# Tuning a nanobody against a DUF2750 domain-containing protein

The surface this nanobody covers spans helix, strands and loops of a DUF2750 domain-containing protein from Paenibacillaceae. It mixes aromatic and aliphatic side chains with polar ones, several of them acidic. All structures and binding effects here are computed predictions, not measurements.

Target sequence: MNKKEFEAVIKLPANVRYEYFIKKVADYEEVWGLYDNGWAVTSDPNGDLLLPFWPKKEFAEACAIEEWKNYNAESIDLSGFIEEFLPQLKKDGIKPSIFFNNDDSAVLEVNTLIEDIETEFEKY

Starting nanobody: QLQLVESGGGLVQAGGSMRLSCAASGSISFFRMGWHRQAPGKQRELVAAIDLGSTEYDDSVKGRFTISRDNTKNTVYLQMNSLKVEDTAVYYCARLHILSNVADYWGQGTQVTVSS

In silico complex, binder last:
């Protein structure tokens, strides 16, 4: 991905970055997270645990700063993401945080995320 | 639901080797996986764990046991070398919690018996 596209996408509002995420994940069939002896997690102001996901490696790497500076971007295949990873997050009460850009993200319920990905995947 | 099926156990002479396998019904590539064992009358204990890039071993098996996995086959292995009578136990494969070494899913177990 070229530098101009990267900079334009990260500046989009969170809801538009979410739509970008859905399209790219359905197209490339992979999701990215940050990993260092465990997946990166954070909490919202209410104390709810959030696990961040990105549509491409470069976007995840751009967030490997400060507390996550030693984390590496790691891929998750889409089928494993939907069939195993997201159901485990729901069981554990952890919410997916979609396309954090060092400012904000789209935080959703697991079932909503699965439905949106599956709906987009049907277009292919 | 995720199913874990262990195989490869049996009777082996002390000093021998054995390889256990754990076949998963779903993807395990991004989960922490573990081997536990339970000797008669004792609590189940973690023997080895593997995540994306690292492994962890109980002190009693370091240097003798090796955990590994093949994500394309959804399979976890435990290579056990230099076996001792005290390694006799039922060995369980587990998928561990995303954030801890607490097991969420267990296999049915495979018996390993080490004779002197």
């Amino acid at each position: 991905m070229n530098k101009k596209e990267f900079e334009a996408v990260i500046k989009l509002p969170a809801n538009v970055r979410y739509e970008y995420f859905i399209k790219k994940v359905a197209d490339y069939e992979e999701v990215w997270g940050l990993y260092d002896n465990g997946w990166a997690v954070t909490s919202d102001p209410n104390g709810d645990l959030l696990l961040p996901f990105w549509p491409k490696k470069e976007f995840a790497e751009a967030c490997a700063i400060e507390e996550w500076k030693n984390y590496n971007a790691e891929s998750i295949d889409l089928s494993g993401f939907i069939e195993e990873f997201l159901p485990q997050l729901k069981k554990d009460g952890i919410k997916p945080s979609i396309f954090f850009n060092n400012d904000d993200s789209a935080v959703l319920e697991v079932n909503t995320l699965i439905e949106d990905i599956e709906t987009e995947f049907e277009k292919y | 639901q995720l199913q874990l099926v262990e195989s490869g156990g049996g009777l082996v002479q002390a000093g021998g080797s054995m390889r256990l396998s754990c076949a998963a019904s779903g993807s395990i590539s991004f989960f922490r996986m573990g081997w536990h064992r339970q000797a008669p009358g004792k609590q189940r204990e973690l023997v080895a764990a593997i995540d994306l890039g690292s492994t962890e071993y109980d002190d009693s098996v370091k240097g003798r046991f090796t955990i590994s996995r093949d994500n394309t086959k959804n399979t976890v292995y435990l290579q056990m070398n230099s076996l001792k009578v005290e390694d006799t136990a039922v060995y369980y494969c587990a998928r561990l919690h995303i954030l801890s070494n607490v097991a969420d899913y267990w296999g049915q177990g495979t018996q390993v018996t080490v004779s002197s």

Numbering runs sequentially along each chain, not by an antibody scheme. Of the nanobody's three binding loops, CDR1 lies between target Trp39 and the helix bearing Phe85, CDR2 meets target Tyr35, and CDR3 follows the target from Glu84 to Ile94.

## Round 1: D51L

Relative to the starting design, our first running best, D51L weakens the predicted interaction. In CDR2, Asp51 rests against target Tyr35 and hydrogen-bonds to it. Leucine cannot make that bond, and the variant has no reliably modelled position on the target. Asp51 stays.

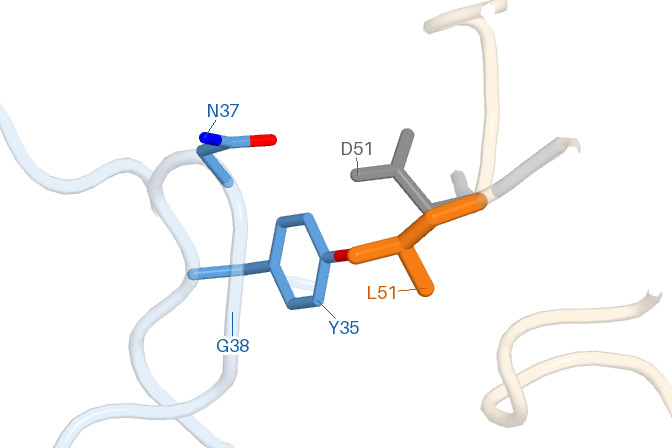
D51L laid onto the earlier pose, with the old side chain gray, the new one orange, and target Tyr35, Asn37 and Gly38 blue. Only one of the repeated predictions is pictured each time, with dashes for its possible hydrogen bonds; the text counts only contacts that most of the models share.

## Round 2: F30Y

Should F30Y be adopted, the target is expected to be held about equally tightly. CDR1's Phe30 lies against target Trp39, Ile76, Gly80 and Phe85. Tyrosine adds hydrogen bonds to target Asp77 but gives up the Trp39 and Gly80 packing, apparently an even trade. Phe30 stays.

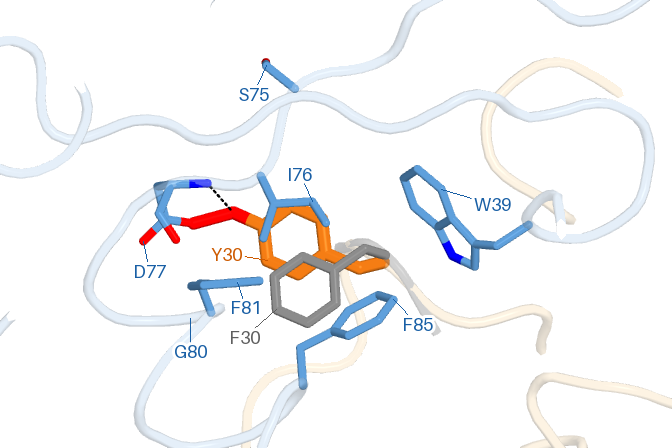
F30Y among target Trp39, Ile76, Asp77 and Phe85.

## Round 3: F31Y

Of the running best and the F31Y variant, neither is clearly the better predicted binder. CDR1's Phe31 leans on target Glu84 and Gln88, whereas tyrosine only grazes Glu84. Binder Arg32 gains a hydrogen bond to target Asn37, while binder Asp104 loses one to target Gln88 but escapes the like charge of target Asp92. These changes may cancel, and Phe31 stays.

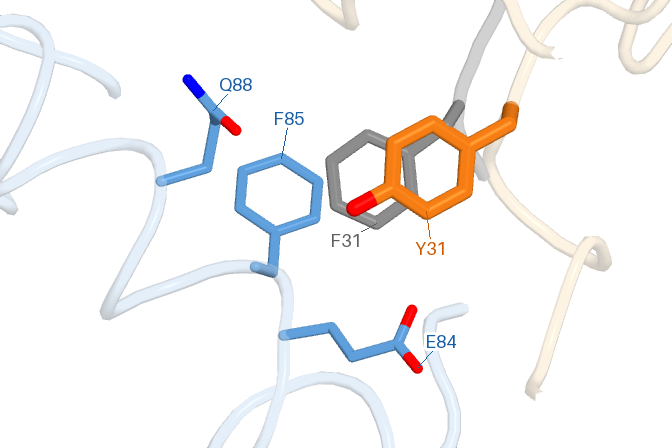
F31Y beside target Glu84, Phe85 and Gln88.

## Round 4: D51Q

Against the running best, D51Q is predicted to give a far poorer binder. No dependable complex emerges. Glutamine can hydrogen-bond, so aspartate's shorter reach or negative charge may be what suits the site at target Tyr35.

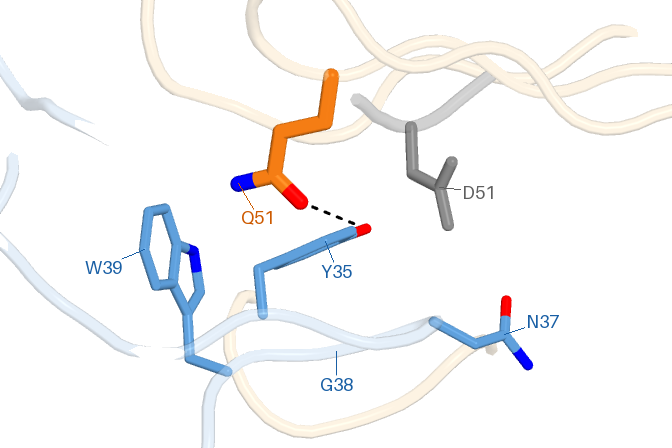
D51Q near target Tyr35, Asn37 and Trp39.

## Round 5: G53Q

It seems that G53Q, placed in the running best, favors predicted binding. Gly53 in CDR2 makes no lasting contact. Glutamine lies against target Tyr35 and hydrogen-bonds to its backbone, plausibly extending the interface from an unused position. G53Q is carried forward.

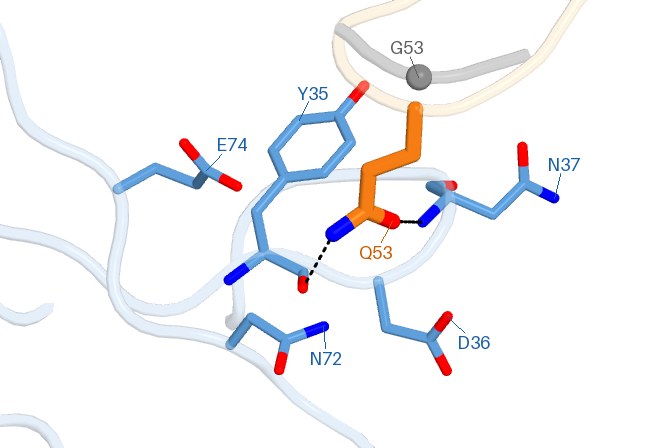
G53Q with target Tyr35, Asn37 and Glu74.

## Round 6: S27R and R95G

Here's what S27R and R95G together do: they lower predicted affinity. In CDR1, Arg27 replaces serine's glancing contacts with a salt bridge to target Asp77 and a hydrogen bond to target Ser79. In CDR3, glycine forfeits Arg95's salt bridge to target Glu84 and hydrogen bond to target Gln88. That loss may outweigh the gains, though neither substitution is tested alone. Both are dropped.

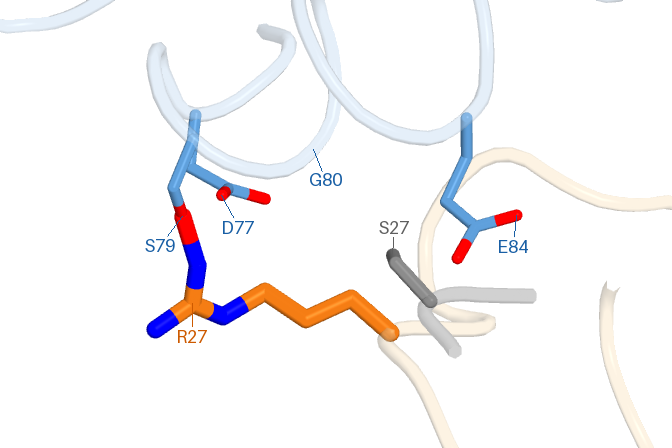
S27R near target Asp77, Ser79 and Glu84.

## Round 7: D51I

Relative to the running best, D51I makes the computed interaction much weaker. The variant cannot be placed with confidence. Branched, nonpolar isoleucine presumably cannot replace aspartate as a hydrogen-bond partner for target Tyr35.

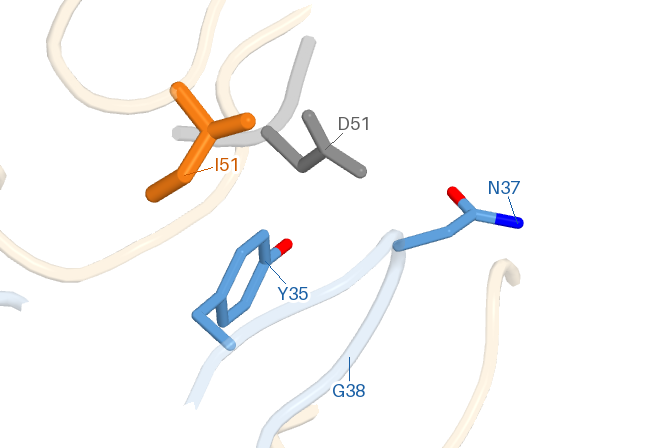
D51I beside target Tyr35, Asn37 and Gly38.

## Round 8: D104S

Should D104S be adopted, the target is predicted to be held more tightly. CDR3's Asp104 hydrogen-bonds to target Gln88 but sits near target Asp92, another negative charge. Neutral serine keeps the Gln88 bond, adds one to Asp92 and touches target Lys91. Exchanging repulsion for a hydrogen bond likely explains the gain. D104S joins the running best.

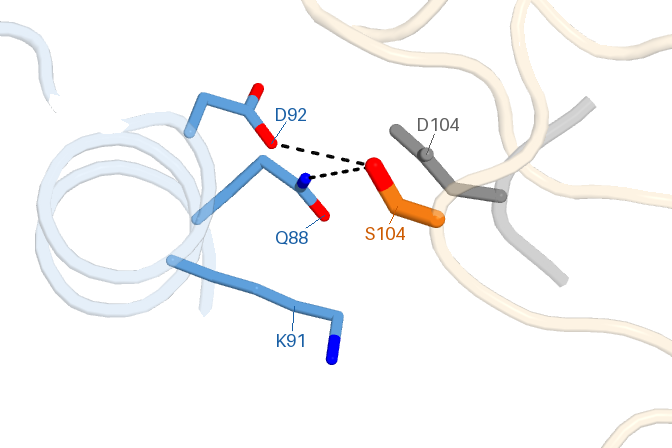
D104S with target Gln88, Lys91 and Asp92.

## Round 9: F30R

Of the running best and the F30R variant, the better predicted binder is the running best, by far. The variant yields no trustworthy structure. Arginine's long, charged side chain probably suits the nonpolar patch at target Ile76 and Phe85 poorly.

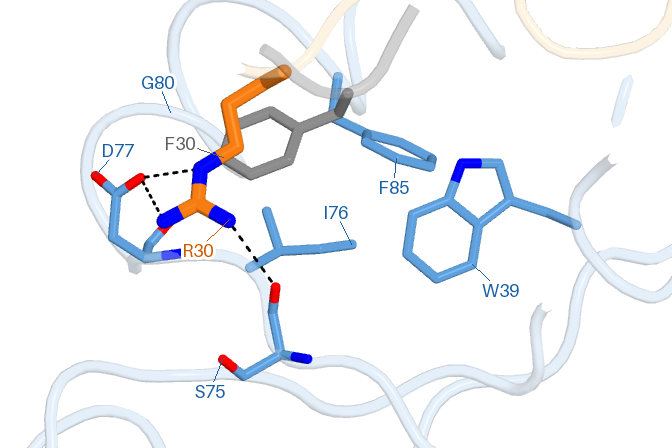
F30R among target Trp39, Ile76 and Phe85.

## Round 10: S27G and S104G

Against the running best, S27G with S104G is predicted to leave a poorer binder. The glycines make backbone hydrogen bonds to target Glu84 and Lys91 respectively, but binder Ser104's bonds to target Gln88 and Asp92 vanish. That loss or added loop flexibility could be responsible, and the substitutions cannot be judged separately. Both serines stay.

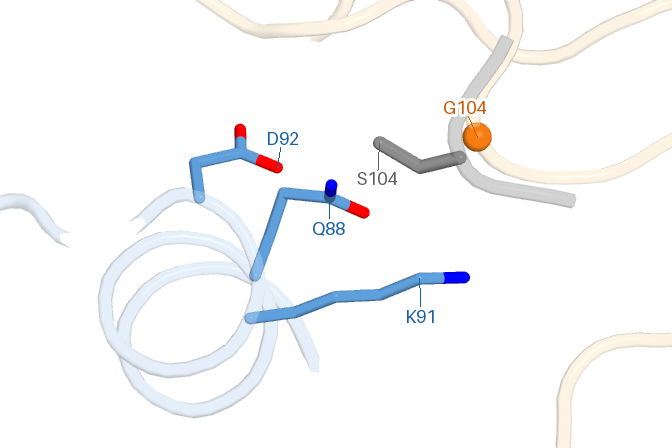
S104G beside target Gln88, Lys91 and Asp92.

## Round 11: D51Y

It seems that D51Y is strongly unfavorable to modelled binding. Its placement is uncertain, and a bulky ring may not fit where Asp51 meets target Tyr35. Aliphatic, amide and aromatic replacements all fall short of aspartate.

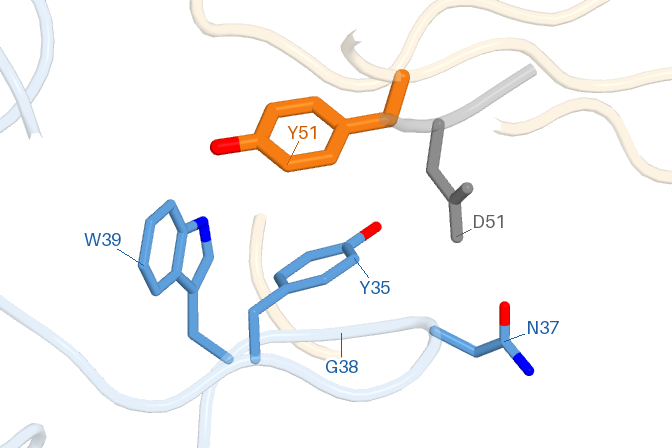
D51Y near target Tyr35, Asn37 and Trp39.

## Round 12: L99Y

Here's what L99Y does: it sharply lowers predicted affinity. At this CDR3 position, both side chains touch target Val41, Leu49 and Ile94, so those contacts do not explain the drop. Binder His97, Ile98 and Ser104 each lose a contact, hinting that the larger, more polar ring disturbs the loop. Leu99 stays.

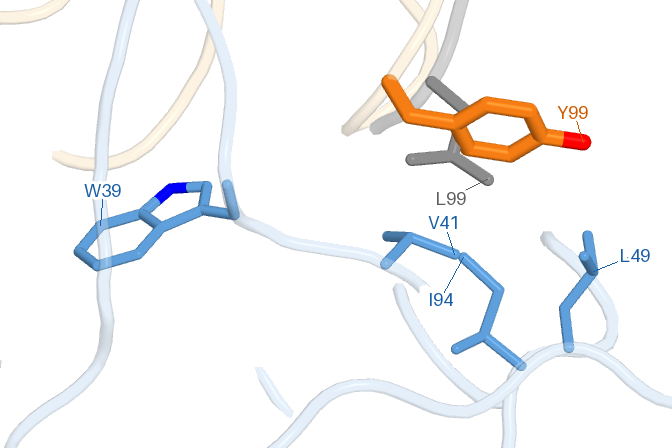
L99Y among target Val41, Leu49 and Ile94.

## Round 13: Y105Q

Relative to the running best, Y105Q makes the predicted interaction far weaker. CDR3's Tyr105 rests against target Lys91. Glutamine hydrogen-bonds to it instead, and binder Ser104 also stops packing there. A broad ring may cover lysine's hydrocarbon stem better than an amide can, and Tyr105 stays.

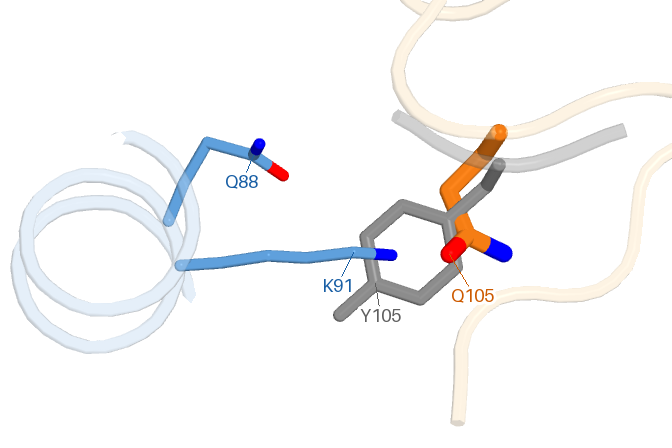
Y105Q with target Gln88 and Lys91.

## Round 14: G26Y

Should G26Y be adopted, the expected hold on the target is weaker. CDR1's Gly26 only brushes target Glu84, while tyrosine packs against it, but binder Ser104 loses its hydrogen bond to target Gln88. The loop may also need glycine's backbone freedom. Gly26 stays.

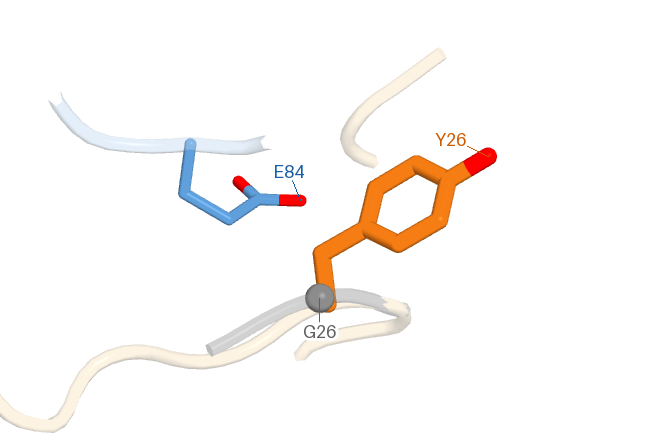
G26Y beside target Glu84.

## Round 15: F31W

Between the running best and F31W, the predictions strongly prefer the running best. Binder Phe31 sits against target Glu84, Phe85 and Gln88, whereas the variant finds no convincing arrangement. Tyrosine is tolerated here, so tryptophan's double ring may simply be too large.

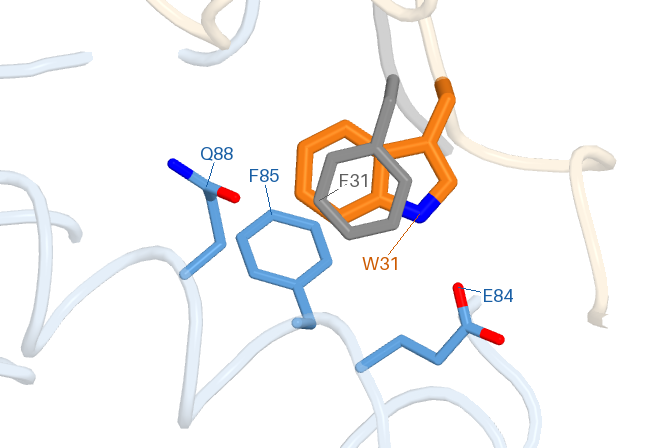
F31W near target Glu84, Phe85 and Gln88.

## Round 16: F30G and L96Y

Against the running best, F30G with L96Y is predicted to give a better binder. Gly30 loses the ring's packing but keeps the backbone hydrogen bond to target Trp39. In CDR3, Leu96 skims target Gln88, and Tyr96 makes no persistent contact. New hydrogen bonds join binder Ser29 to target Asp77's backbone and binder Gln53 to target Glu74, although CDR3 loses bonds to target Asp92. Perhaps the loops settle more comfortably. Both substitutions are carried forward.

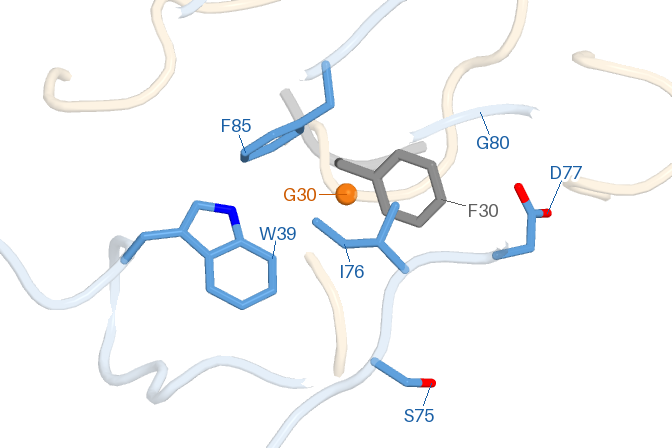
F30G among target Trp39, Ile76, Asp77 and Phe85.

## Round 17: S27V and R32Y

It seems that S27V with R32Y is very unfavorable to predicted binding. In CDR1, Ser27 touches target Glu84 and Arg32 hydrogen-bonds to target Asn37. The less polar replacements may suit these partners badly, but without a reliable structure or separate tests, neither can be singled out. Both are dropped.

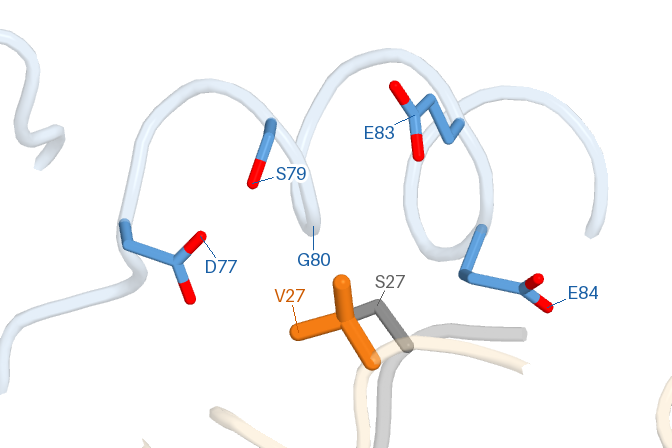
S27V near target Asp77, Ser79 and Glu84.

## Round 18: G30F

Here's what G30F does: it lowers computed affinity. The restored ring packs against target Trp39, Ile76, Gly80 and Phe85, but the binder shifts. Hydrogen bonds from its position 30 backbone to target Trp39 and from its Arg95 to target Gln88 disappear, while others form. This reversal isolates position 30: with Tyr96 present, glycine is preferred, possibly because it lets the binder seat better. Gly30 stays.

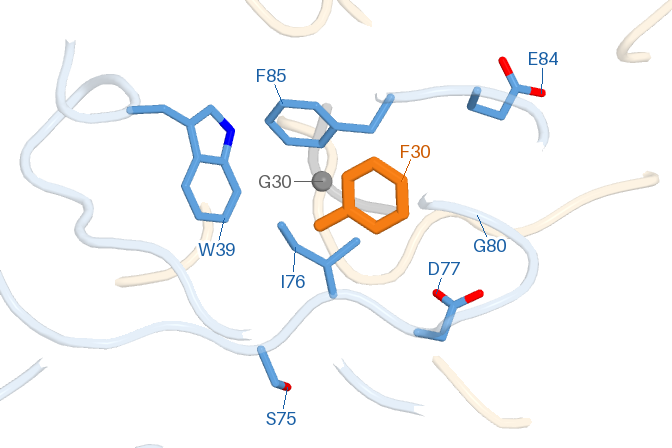
G30F among target Trp39, Ile76, Gly80 and Phe85.

## The overall best design

The round 16 design, carrying F30G, G53Q, L96Y and D104S, is predicted to bind far better than the start, and its interface is modelled with confidence.

Final sequence: QLQLVESGGGLVQAGGSMRLSCAASGSISGFRMGWHRQAPGKQRELVAAIDLQSTEYDDSVKGRFTISRDNTKNTVYLQMNSLKVEDTAVYYCARYHILSNVASYWGQGTQVTVSS

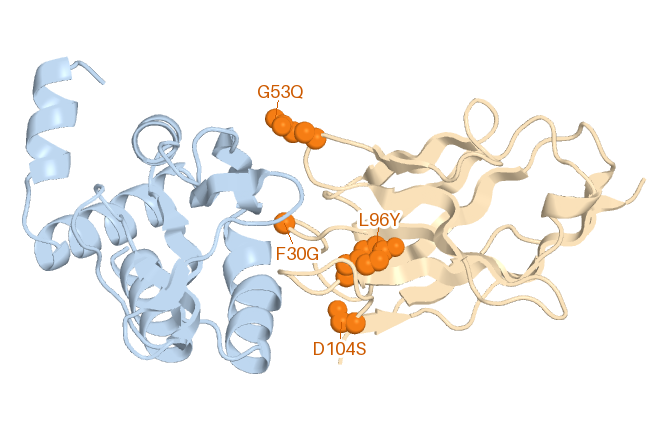
The final complex, with the target pale blue, the binder pale orange and side chains that differ from the start as orange spheres.

## What this target wants

Around target Tyr35 and Glu74, the predictions favor a CDR2 with short, acidic Asp51, nonpolar Leu52 and hydrogen-bonding Gln53. In CDR1, they favor a single ring at 31 against the target helix and a backbone bond from 30 to target Trp39, with glycine preferred there alongside binder Tyr96.

In CDR3, the favored design pairs positive Arg95 with target Glu84, aliphatic Ile98 and Leu99 with target Phe85, Val41 and Ile94, and aromatic Tyr105 with target Lys91. Neutral serine suits binder position 104, although its direct contacts do not persist in the final model.

On the binder, the predictions argue against replacing Asp51, placing negative charge at 104 or arginine at 30, and adding much bulk at 26, 31 or 99.